# A minibinder for the chi subunit of DNA polymerase III

The target was the chi subunit of DNA polymerase III from Pseudomonadota, part of the bacterial replication machinery.

Target sequence: MTEIAFHFNIPDRIAYLSRLLRKAVGRSDSIVVVAEAAALDKLDRKLWELSATDFIGHWREGQDAGTVTEAMQERARVWLTEDVGSCPRHDVLVSLMPQVPAGFEQFARLIEVVSLDEADRAQARERWRYYTSRGYQIQRHDVQVKG

The site spanned target residues Asp44 to Arg75. It took in a helix bearing Trp48, a loop from Ser51 to Gly57, a strand with His58 and Trp59, and a further loop and helix leading to Met72 and Arg75. The binder was a helical protein of 94 residues.

Starting binder sequence: MSLREKVFKKAKKIAEKEGHGYYSVQDVLLDIQEGLKKLDEGEDKEKVLKELIDLVEDYIEDAREEEKDDKEIPEKLVKVFRKIIKELEKEAKE

Predicted structure:
């Protein structure tokens, strides 16, 4: 059963996610990020800019500047997608979607990232209710209260 | 800054500026990153950099074979990879 965590009160979701992805790649985890195209554009740029002397390999599904080979799939640590359906690994899903991401049940872990924006928080409460109504246990991380 | 970090920074800058959006360019960066670790293990600089040059030349050959129906894409990749090779050659001489 998918382990679900909500990370709340995040002032900048793209910056937070870039740091989360860096840590996850350091642990050799495979990560899928599902989000709308605009958020993926920002995250792609952020991942290239995050370190001048290191590189977080990331492939964006649907980007047609070449083909994704089986070798690339074996190396994929970070996949950026609007739809999880073609991703080869199901370790960790990070969602920036306003709705429950279709296909989340295939993943060992789901991380929900919730900003300070009230509309985002309201939508997150609806997703929380969906998960609890299905019997999921939810781990809560209040990022802003930490400090 | 270590020699490994110095060389990688230069290759990555070329890749980001001119090769963004090409998956094979990310593969080249990952292979260079991994191969440069041999410098930390005490392997000879010229040997390591020559091996990476040979590896990037293989990517040039692959790019020309796999994308024959769109000549513009292979030529862009070849230009990026040749700039990376030129940088590696420069570092091998220093």
């Amino acid at each position: 059963m998918t382990e679900i965590a909500f990370h709340f009160n995040i002032p900048d979701r793209i910056a937070y996610l870039s740091r989360l992805l860096r840590k996850a790649v350091g642990r050799s985890d495979s990560i899928v990020v599902v989000a709308e195209a605009a958020a993926l554009d920002k995250l792609d740029r952020k991942l290239w800019e995050l370190s001048a002397t290191d590189f977080i390999g990331h492939w964006r599904e649907g980007q047609d500047a070449g083909t994704v080979t089986e070798a690339m799939q074996e190396r994929a640590r970070v996949w950026l997608t609007e739809d999880v359906g073609s991703c080869p690994r199901h370790d960790v899903l990070v969602s920036l979607m306003p709705q429950v991401p279709a296909g989340f049940e295939q993943f060992a872990r789901l991380i929900e990232v919730v900003s300070l924006d009230e509309a985002d928080r309201a939508q997150a409460r609806e997703r929380w209710r969906y998960y609890t109504s299905r019997g999921y246990q939810i781990q809560r991380h209040d990022v802003q209260v930490k400090g | 800054m270590s020699l490994r970090e110095k060389v990688f920074k230069k290759a990555k800058k070329i890749a980001e500026k001119e090769g963004h959006g090409y998956y094979s360019v990310q593969d080249v960066l990952l292979d260079i990153q991994e191969g440069l670790k041999k410098l930390d293990e005490g392997e000879d600089k010229e040997k390591v950099l020559k091996e990476l040059i040979d590896l990037v030349e293989d990517y040039i050959e692959d790019a020309r074979e796999e994308e024959k129906d769109d000549k513009e894409i292979p030529e862009k990749l070849v230009k990026v990879f040749r700039k990376i090779i030129k940088e590696l050659e420069k570092e091998a001489k220093e």

All structures and binding effects described here were computed, not measured in a laboratory. Each mutant was made from, and compared with, the best binder so far, called the template.

## The binder's first loop and its neighbors

Once isoleucine stood in place of His20, the binder was predicted to hold the target far more loosely. Histidine had hydrogen-bonded to the target's Asp44 while resting against Trp48. Isoleucine kept only the Trp48 contact, suggesting that a purely hydrocarbon side chain was a poor match for this partly polar spot.

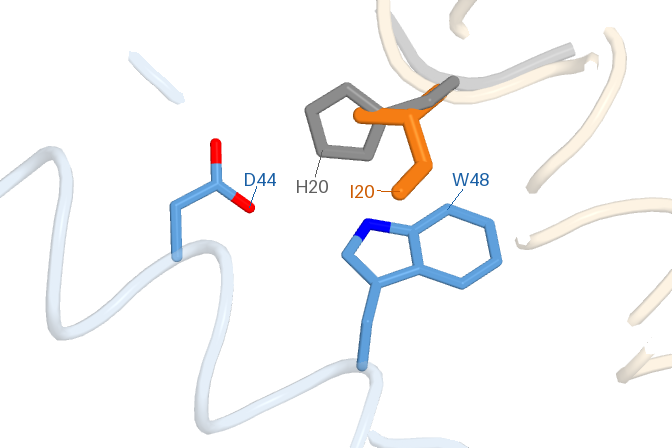
Isoleucine in place of His20 near Asp44 and Trp48, with the old side chain gray, the new one orange and target residues blue. Here and below, any dashes link polar atoms that lie close in one sampled model; a bond that most other predictions lack is treated as absent in the text.

Predicted binding deteriorated with asparagine in place of Tyr22. The tyrosine had lain against the target's Ala65, which the smaller, more polar asparagine only grazed. The lost nonpolar contact may have contributed.

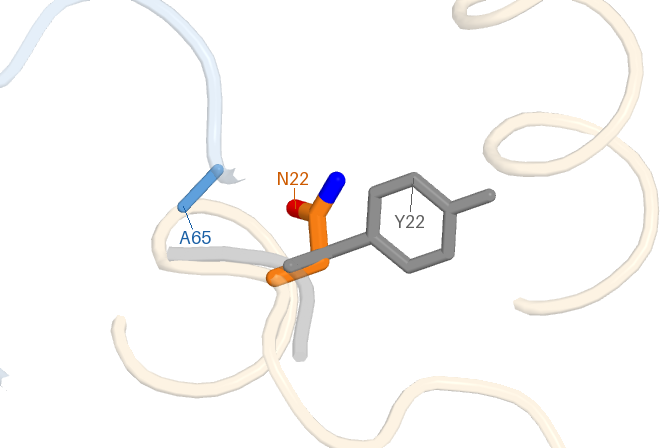
Asparagine in place of Tyr22, shown with target Ala65.

When leucine was introduced in place of Gln26, the prediction was looser binding. Glutamine had fitted against the target's Trp48, Phe55 and His58 and hydrogen-bonded to the His58 backbone. Leucine retained Trp48 and Phe55 but lost both interactions with His58. New contacts from binder Tyr23 to target Ala65 and Gly66 apparently did not compensate.

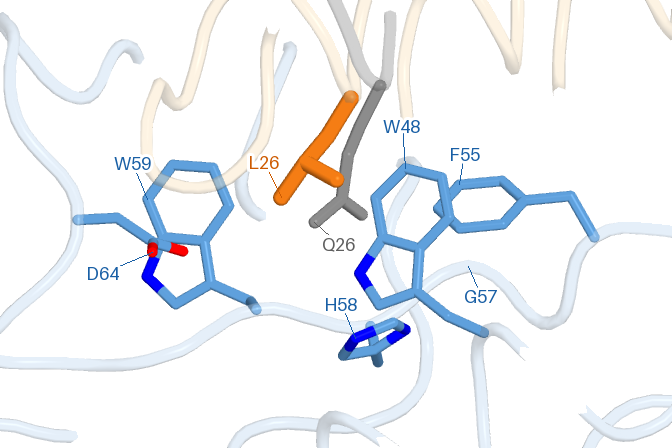
Leucine in place of Gln26, among target residues including Trp48, Phe55 and His58.

## Around the target's Phe55 loop

The mutant with tryptophan in place of Phe8 was expected to bind much less avidly than the template. Phenylalanine had covered the target's Thr53, Asp54 and Phe55. Tryptophan gained a hydrogen bond to the Ala52 backbone but left Asp54. Binder Lys9 and Leu29 lost contacts too, and binder Gln33 switched its hydrogen bond from Asp54 to the Thr53 backbone. The larger ring seems to have disturbed the fit along the loop.

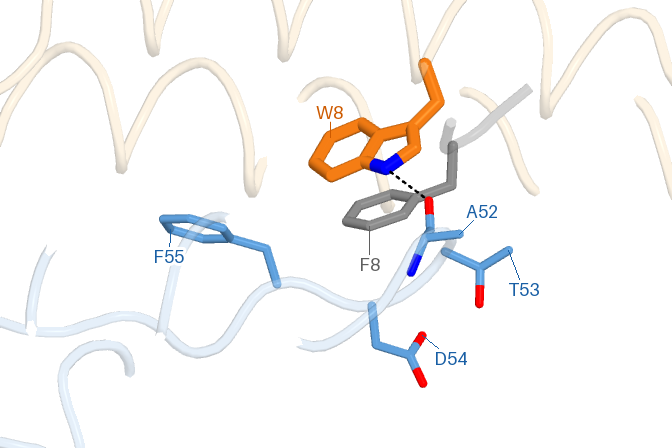
Tryptophan in place of Phe8, beside target Ala52, Thr53, Asp54 and Phe55.

Given leucine in place of Glu5, valine in place of Leu29, isoleucine in place of Leu30 and alanine in place of Glu67, the binder formed a complex predicted to be less stable. Leu5 still met the target's Thr53, and Ile30 added Phe55 to its Arg75 contact. However, the shorter Val29 no longer reached Trp48, Ala67 gave up a marginal touch on Gly66, and binder Phe8 lost Phe55. Poorer packing on the target's aromatic rings was a plausible cause, though no substitution could be singled out.

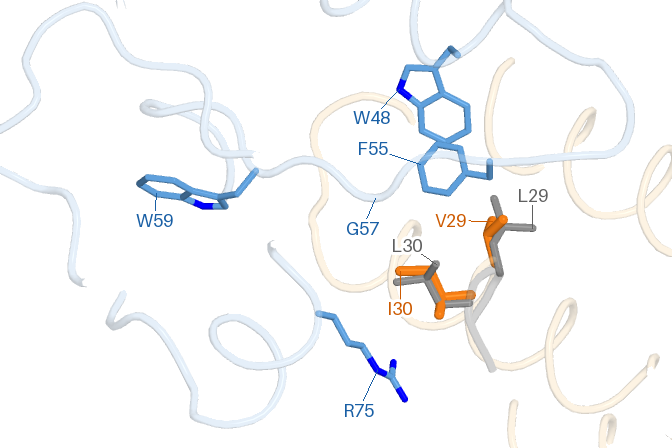
Isoleucine in place of Leu30 and valine in place of Leu29, with target Trp48, Phe55 and Arg75.

Carrying glutamate in place of Lys12, the design was predicted to be a far weaker binder. Lysine had hydrogen-bonded to the backbone of the target's Trp48 and Ser51 and lain against Trp48, Asp54 and Phe55. Glutamate kept only the packing on Trp48, and binder Phe8 and Gln33 also lost their hold on Asp54. A carboxylate cannot donate hydrogen bonds to backbone carbonyls, and Asp54 probably repelled it.

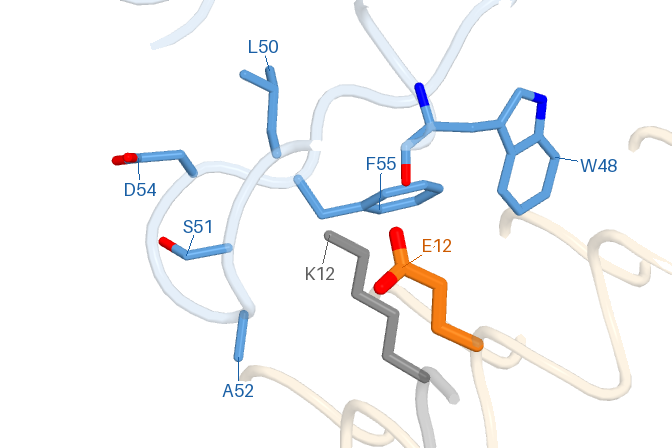
Glutamate in place of Lys12, near target Trp48, Ser51, Asp54 and Phe55.

## The faces around Met72 and Trp48

Once leucine was adopted in place of Asp27, the binder bound far more tightly in the prediction. Aspartate had formed a salt bridge with the target's Arg75, plus a hydrogen bond through its own backbone. Leucine gave these up and nestled against Met72 and Arg75. Covering this nonpolar surface was probably worth more than the charge pair, especially as binder Asp31 still paired with Arg75. This mutant became the template.

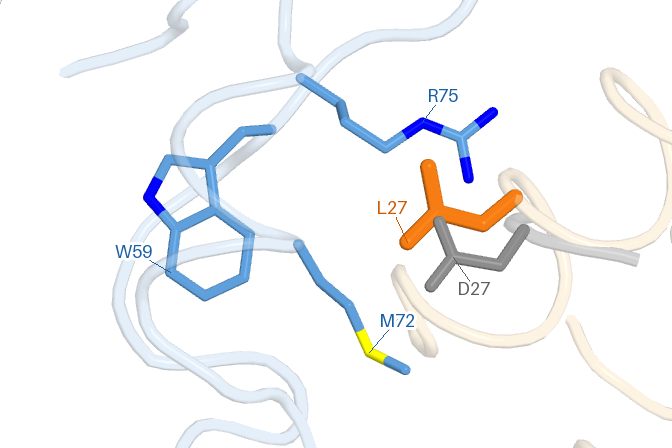
Leucine in place of Asp27, with target Trp59, Met72 and Arg75.

Computed binding deteriorated sharply with phenylalanine in place of Leu29. Both side chains touched the target's Trp48 and Phe55, while binder Glu16 lost its contact with Trp48. The rigid ring may have crowded the site, but the contacts did little to explain so large a drop.

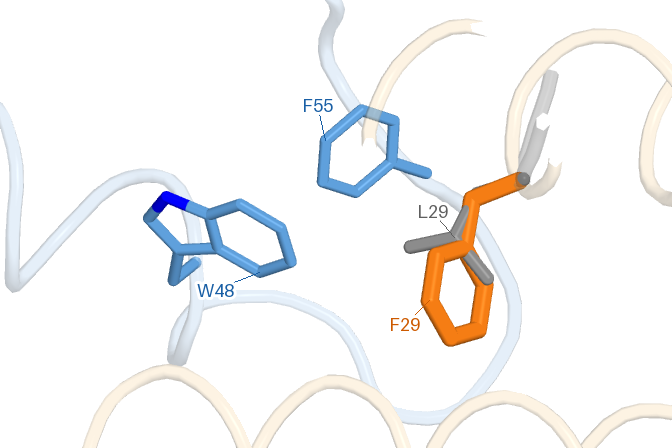
Phenylalanine in place of Leu29, beside target Trp48 and Phe55.

Introducing leucine in place of Ala15, aspartate in place of Glu16, asparagine in place of Gln26 and alanine in place of Glu66 gave looser predicted binding. Leu15 only brushed the target's Trp48, against which alanine had sat, whereas Asp16 stayed in contact with it. Asn26 kept the hydrogen bond to the His58 backbone but no longer packed against Trp48 or His58. Ala66 lost Thr67, and binder Phe8 and Lys12 lost Phe55. Glutamine's extra reach may have mattered, but its role was not isolated.

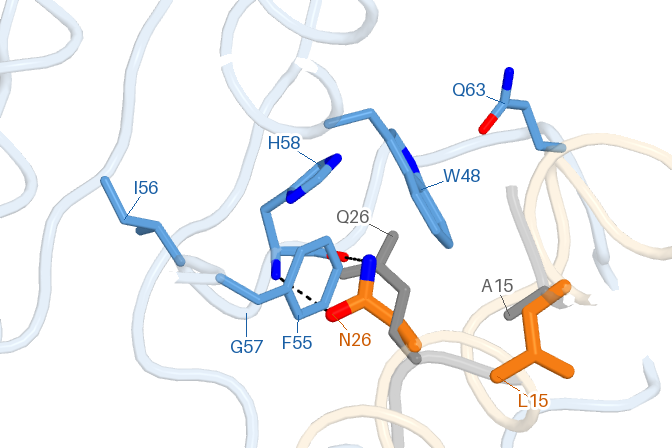
Asparagine in place of Gln26 and leucine in place of Ala15, with target Trp48, Phe55 and His58.

## The rim and the center of the interface

The mutant with arginine in place of Glu67 was expected to bind less avidly than the template. Neither side chain touched the target consistently, so the contacts offered no explanation.

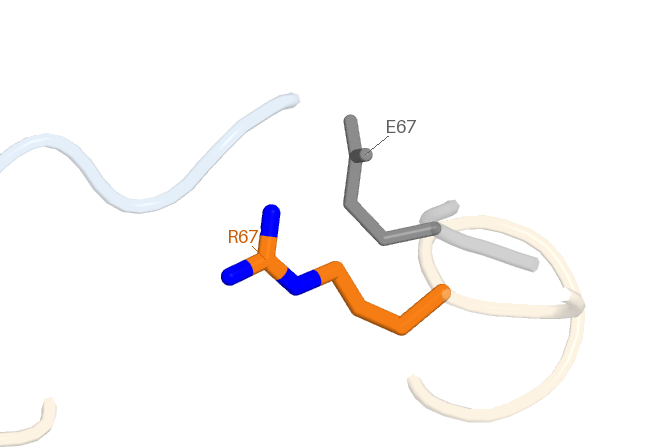
Arginine in place of Glu67, with the old binder laid onto the new pose and no target residue close enough to draw.

With serine in place of Phe8, alanine in place of Leu29, methionine in place of Asp31 and valine in place of Ile73, the complex was predicted to be far less stable. No reliable binding arrangement emerged, so new contacts could not be read. The substitutions shrank two side chains that had covered the target's Phe55 and removed Asp31's salt bridge to target Arg75, while binder Ile73 had made no lasting contact. Their separate effects remained unknown.

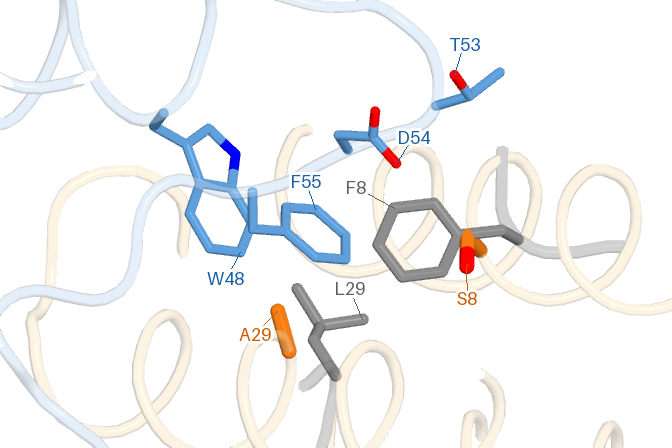
Serine in place of Phe8 and alanine in place of Leu29, with target Trp48, Thr53, Asp54 and Phe55.

Carrying methionine in place of Lys12, the design was a much weaker binder by prediction. Methionine lay against the target's Trp48, Ala52 and Phe55 but could not reproduce lysine's hydrogen bonds to the Trp48 and Ser51 backbone. Together with the glutamate mutant, this suggested that the position needed lysine's charged amino group, and that length or nonpolar contact could not replace it.

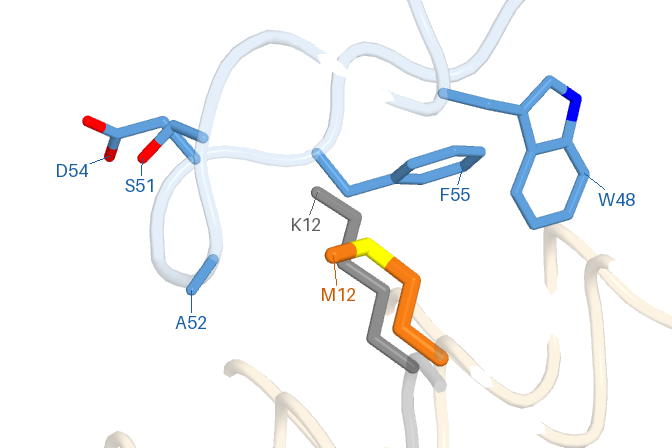
Methionine in place of Lys12, near target Trp48, Ser51, Ala52 and Phe55.

Once methionine stood in place of Glu66, the binder was predicted to bind about as before. It kept glutamate's contact with the target's Thr67 and added Thr69, apparently to little effect at this edge of the site. The template retained glutamate.

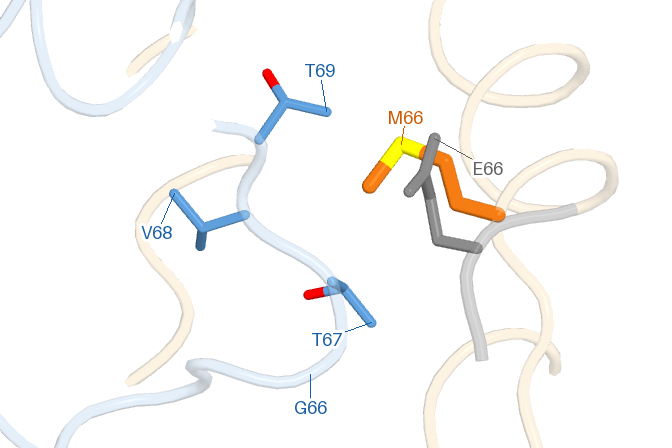
Methionine in place of Glu66, beside target Thr67 and Thr69.

## Across the site, from Arg45 to Met72

Predicted binding improved with isoleucine in place of Glu16, tyrosine in place of His20, leucine in place of Tyr22 and isoleucine in place of Tyr23. Ile16 packed against the target's Trp48 and Glu49, removing a negative charge that had sat close to Glu49. In this template, His20 had only rested on Trp48, whereas Tyr20 also lay against Arg45 and hydrogen-bonded to its backbone. Tyr22 had by then no persistent contact, and Leu22 merely grazed Trp48. Ile23 kept tyrosine's contacts with target Trp59 and Met72 and added Gln63, Ala65 and Val68.

Binder Val25 also gained Trp48, while binder Leu29 lost it and Lys12 lost Phe55. Broader packing and reduced repulsion were plausible reasons for the gain, but the credit belonged to the set. All four substitutions entered the template.

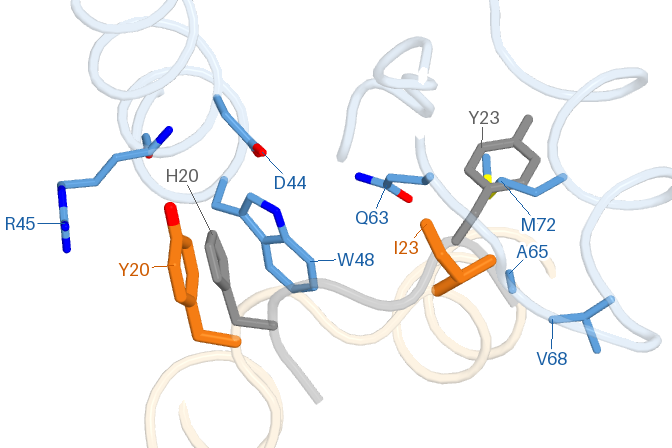
Isoleucine in place of Tyr23 and tyrosine in place of His20, with target Arg45, Trp48, Ala65, Val68 and Met72.

When glutamate was introduced in place of Lys12, arginine in place of Leu27, methionine in place of Gln33 and proline in place of Glu66, the prediction was far looser binding, with no dependable placement on the target. In the template, Lys12 had hydrogen-bonded to the backbone of target Trp48, Ser51 and Asp54, and Leu27 had covered Val68, Ala71 and Met72. Binder Gln33 and Glu66 had hydrogen-bonded to the Phe55 backbone and Thr67, respectively. Glutamate at position 12 had already fared very poorly alone, but the other substitutions may have contributed.

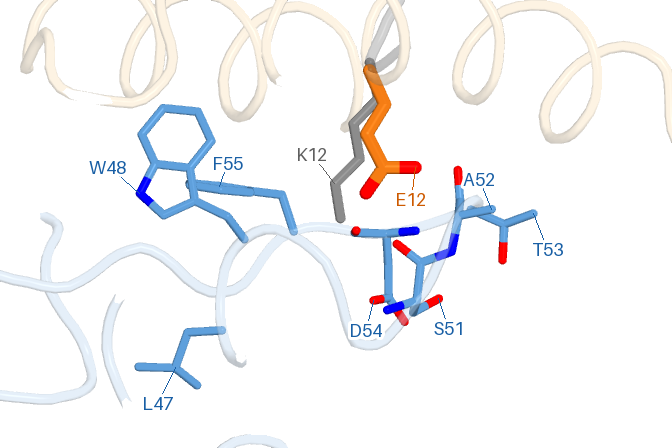
Glutamate in place of Lys12, with the mutant laid onto the earlier design's pose near target Trp48, Ser51 and Asp54.

## The resulting binder and the target's preferences

The best design carried Ile16, Tyr20, Leu22, Ile23 and Leu27. It was predicted to bind far better than the starting binder, with a confidently modelled interface.

Final binder sequence: MSLREKVFKKAKKIAIKEGYGLISVQLVLLDIQEGLKKLDEGEDKEKVLKELIDLVEDYIEDAREEEKDDKEIPEKLVKVFRKIIKELEKEAKE

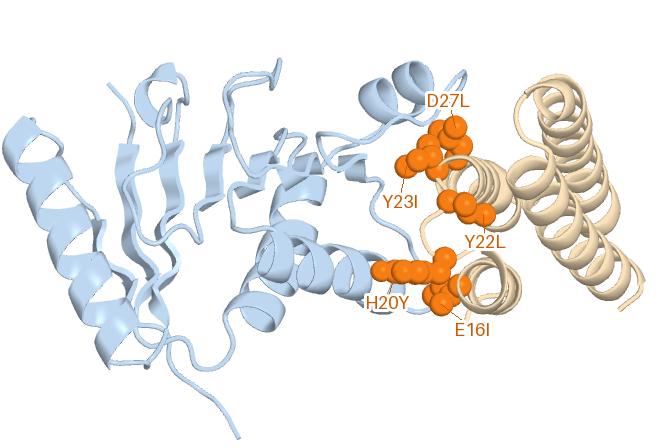
The whole final complex, with the target pale blue, the binder pale orange and side chains that differ from the start as orange spheres.

The predictions favored a nonpolar interface held by well-placed hydrogen bonds. On the binder, they favored lysine at 12 for the backbone around target Ser51, glutamine at 26 for the His58 backbone and nearby rings, and phenylalanine at 8 and leucine at 29 against Phe55. The clearest gain came from leucine at 27, facing target Met72, with binder Asp31 still paired to Arg75. Isoleucines at 16 and 23, a hydrogen-bonding tyrosine at 20 and leucine at 22 were supported only as a group.

The predictions disfavored larger rings at binder positions 8 and 29, glutamate or methionine at 12, isoleucine at 20 and leucine at 26. Asparagine at 22 and arginine at 67 were also best avoided, while position 66 tolerated methionine without benefit.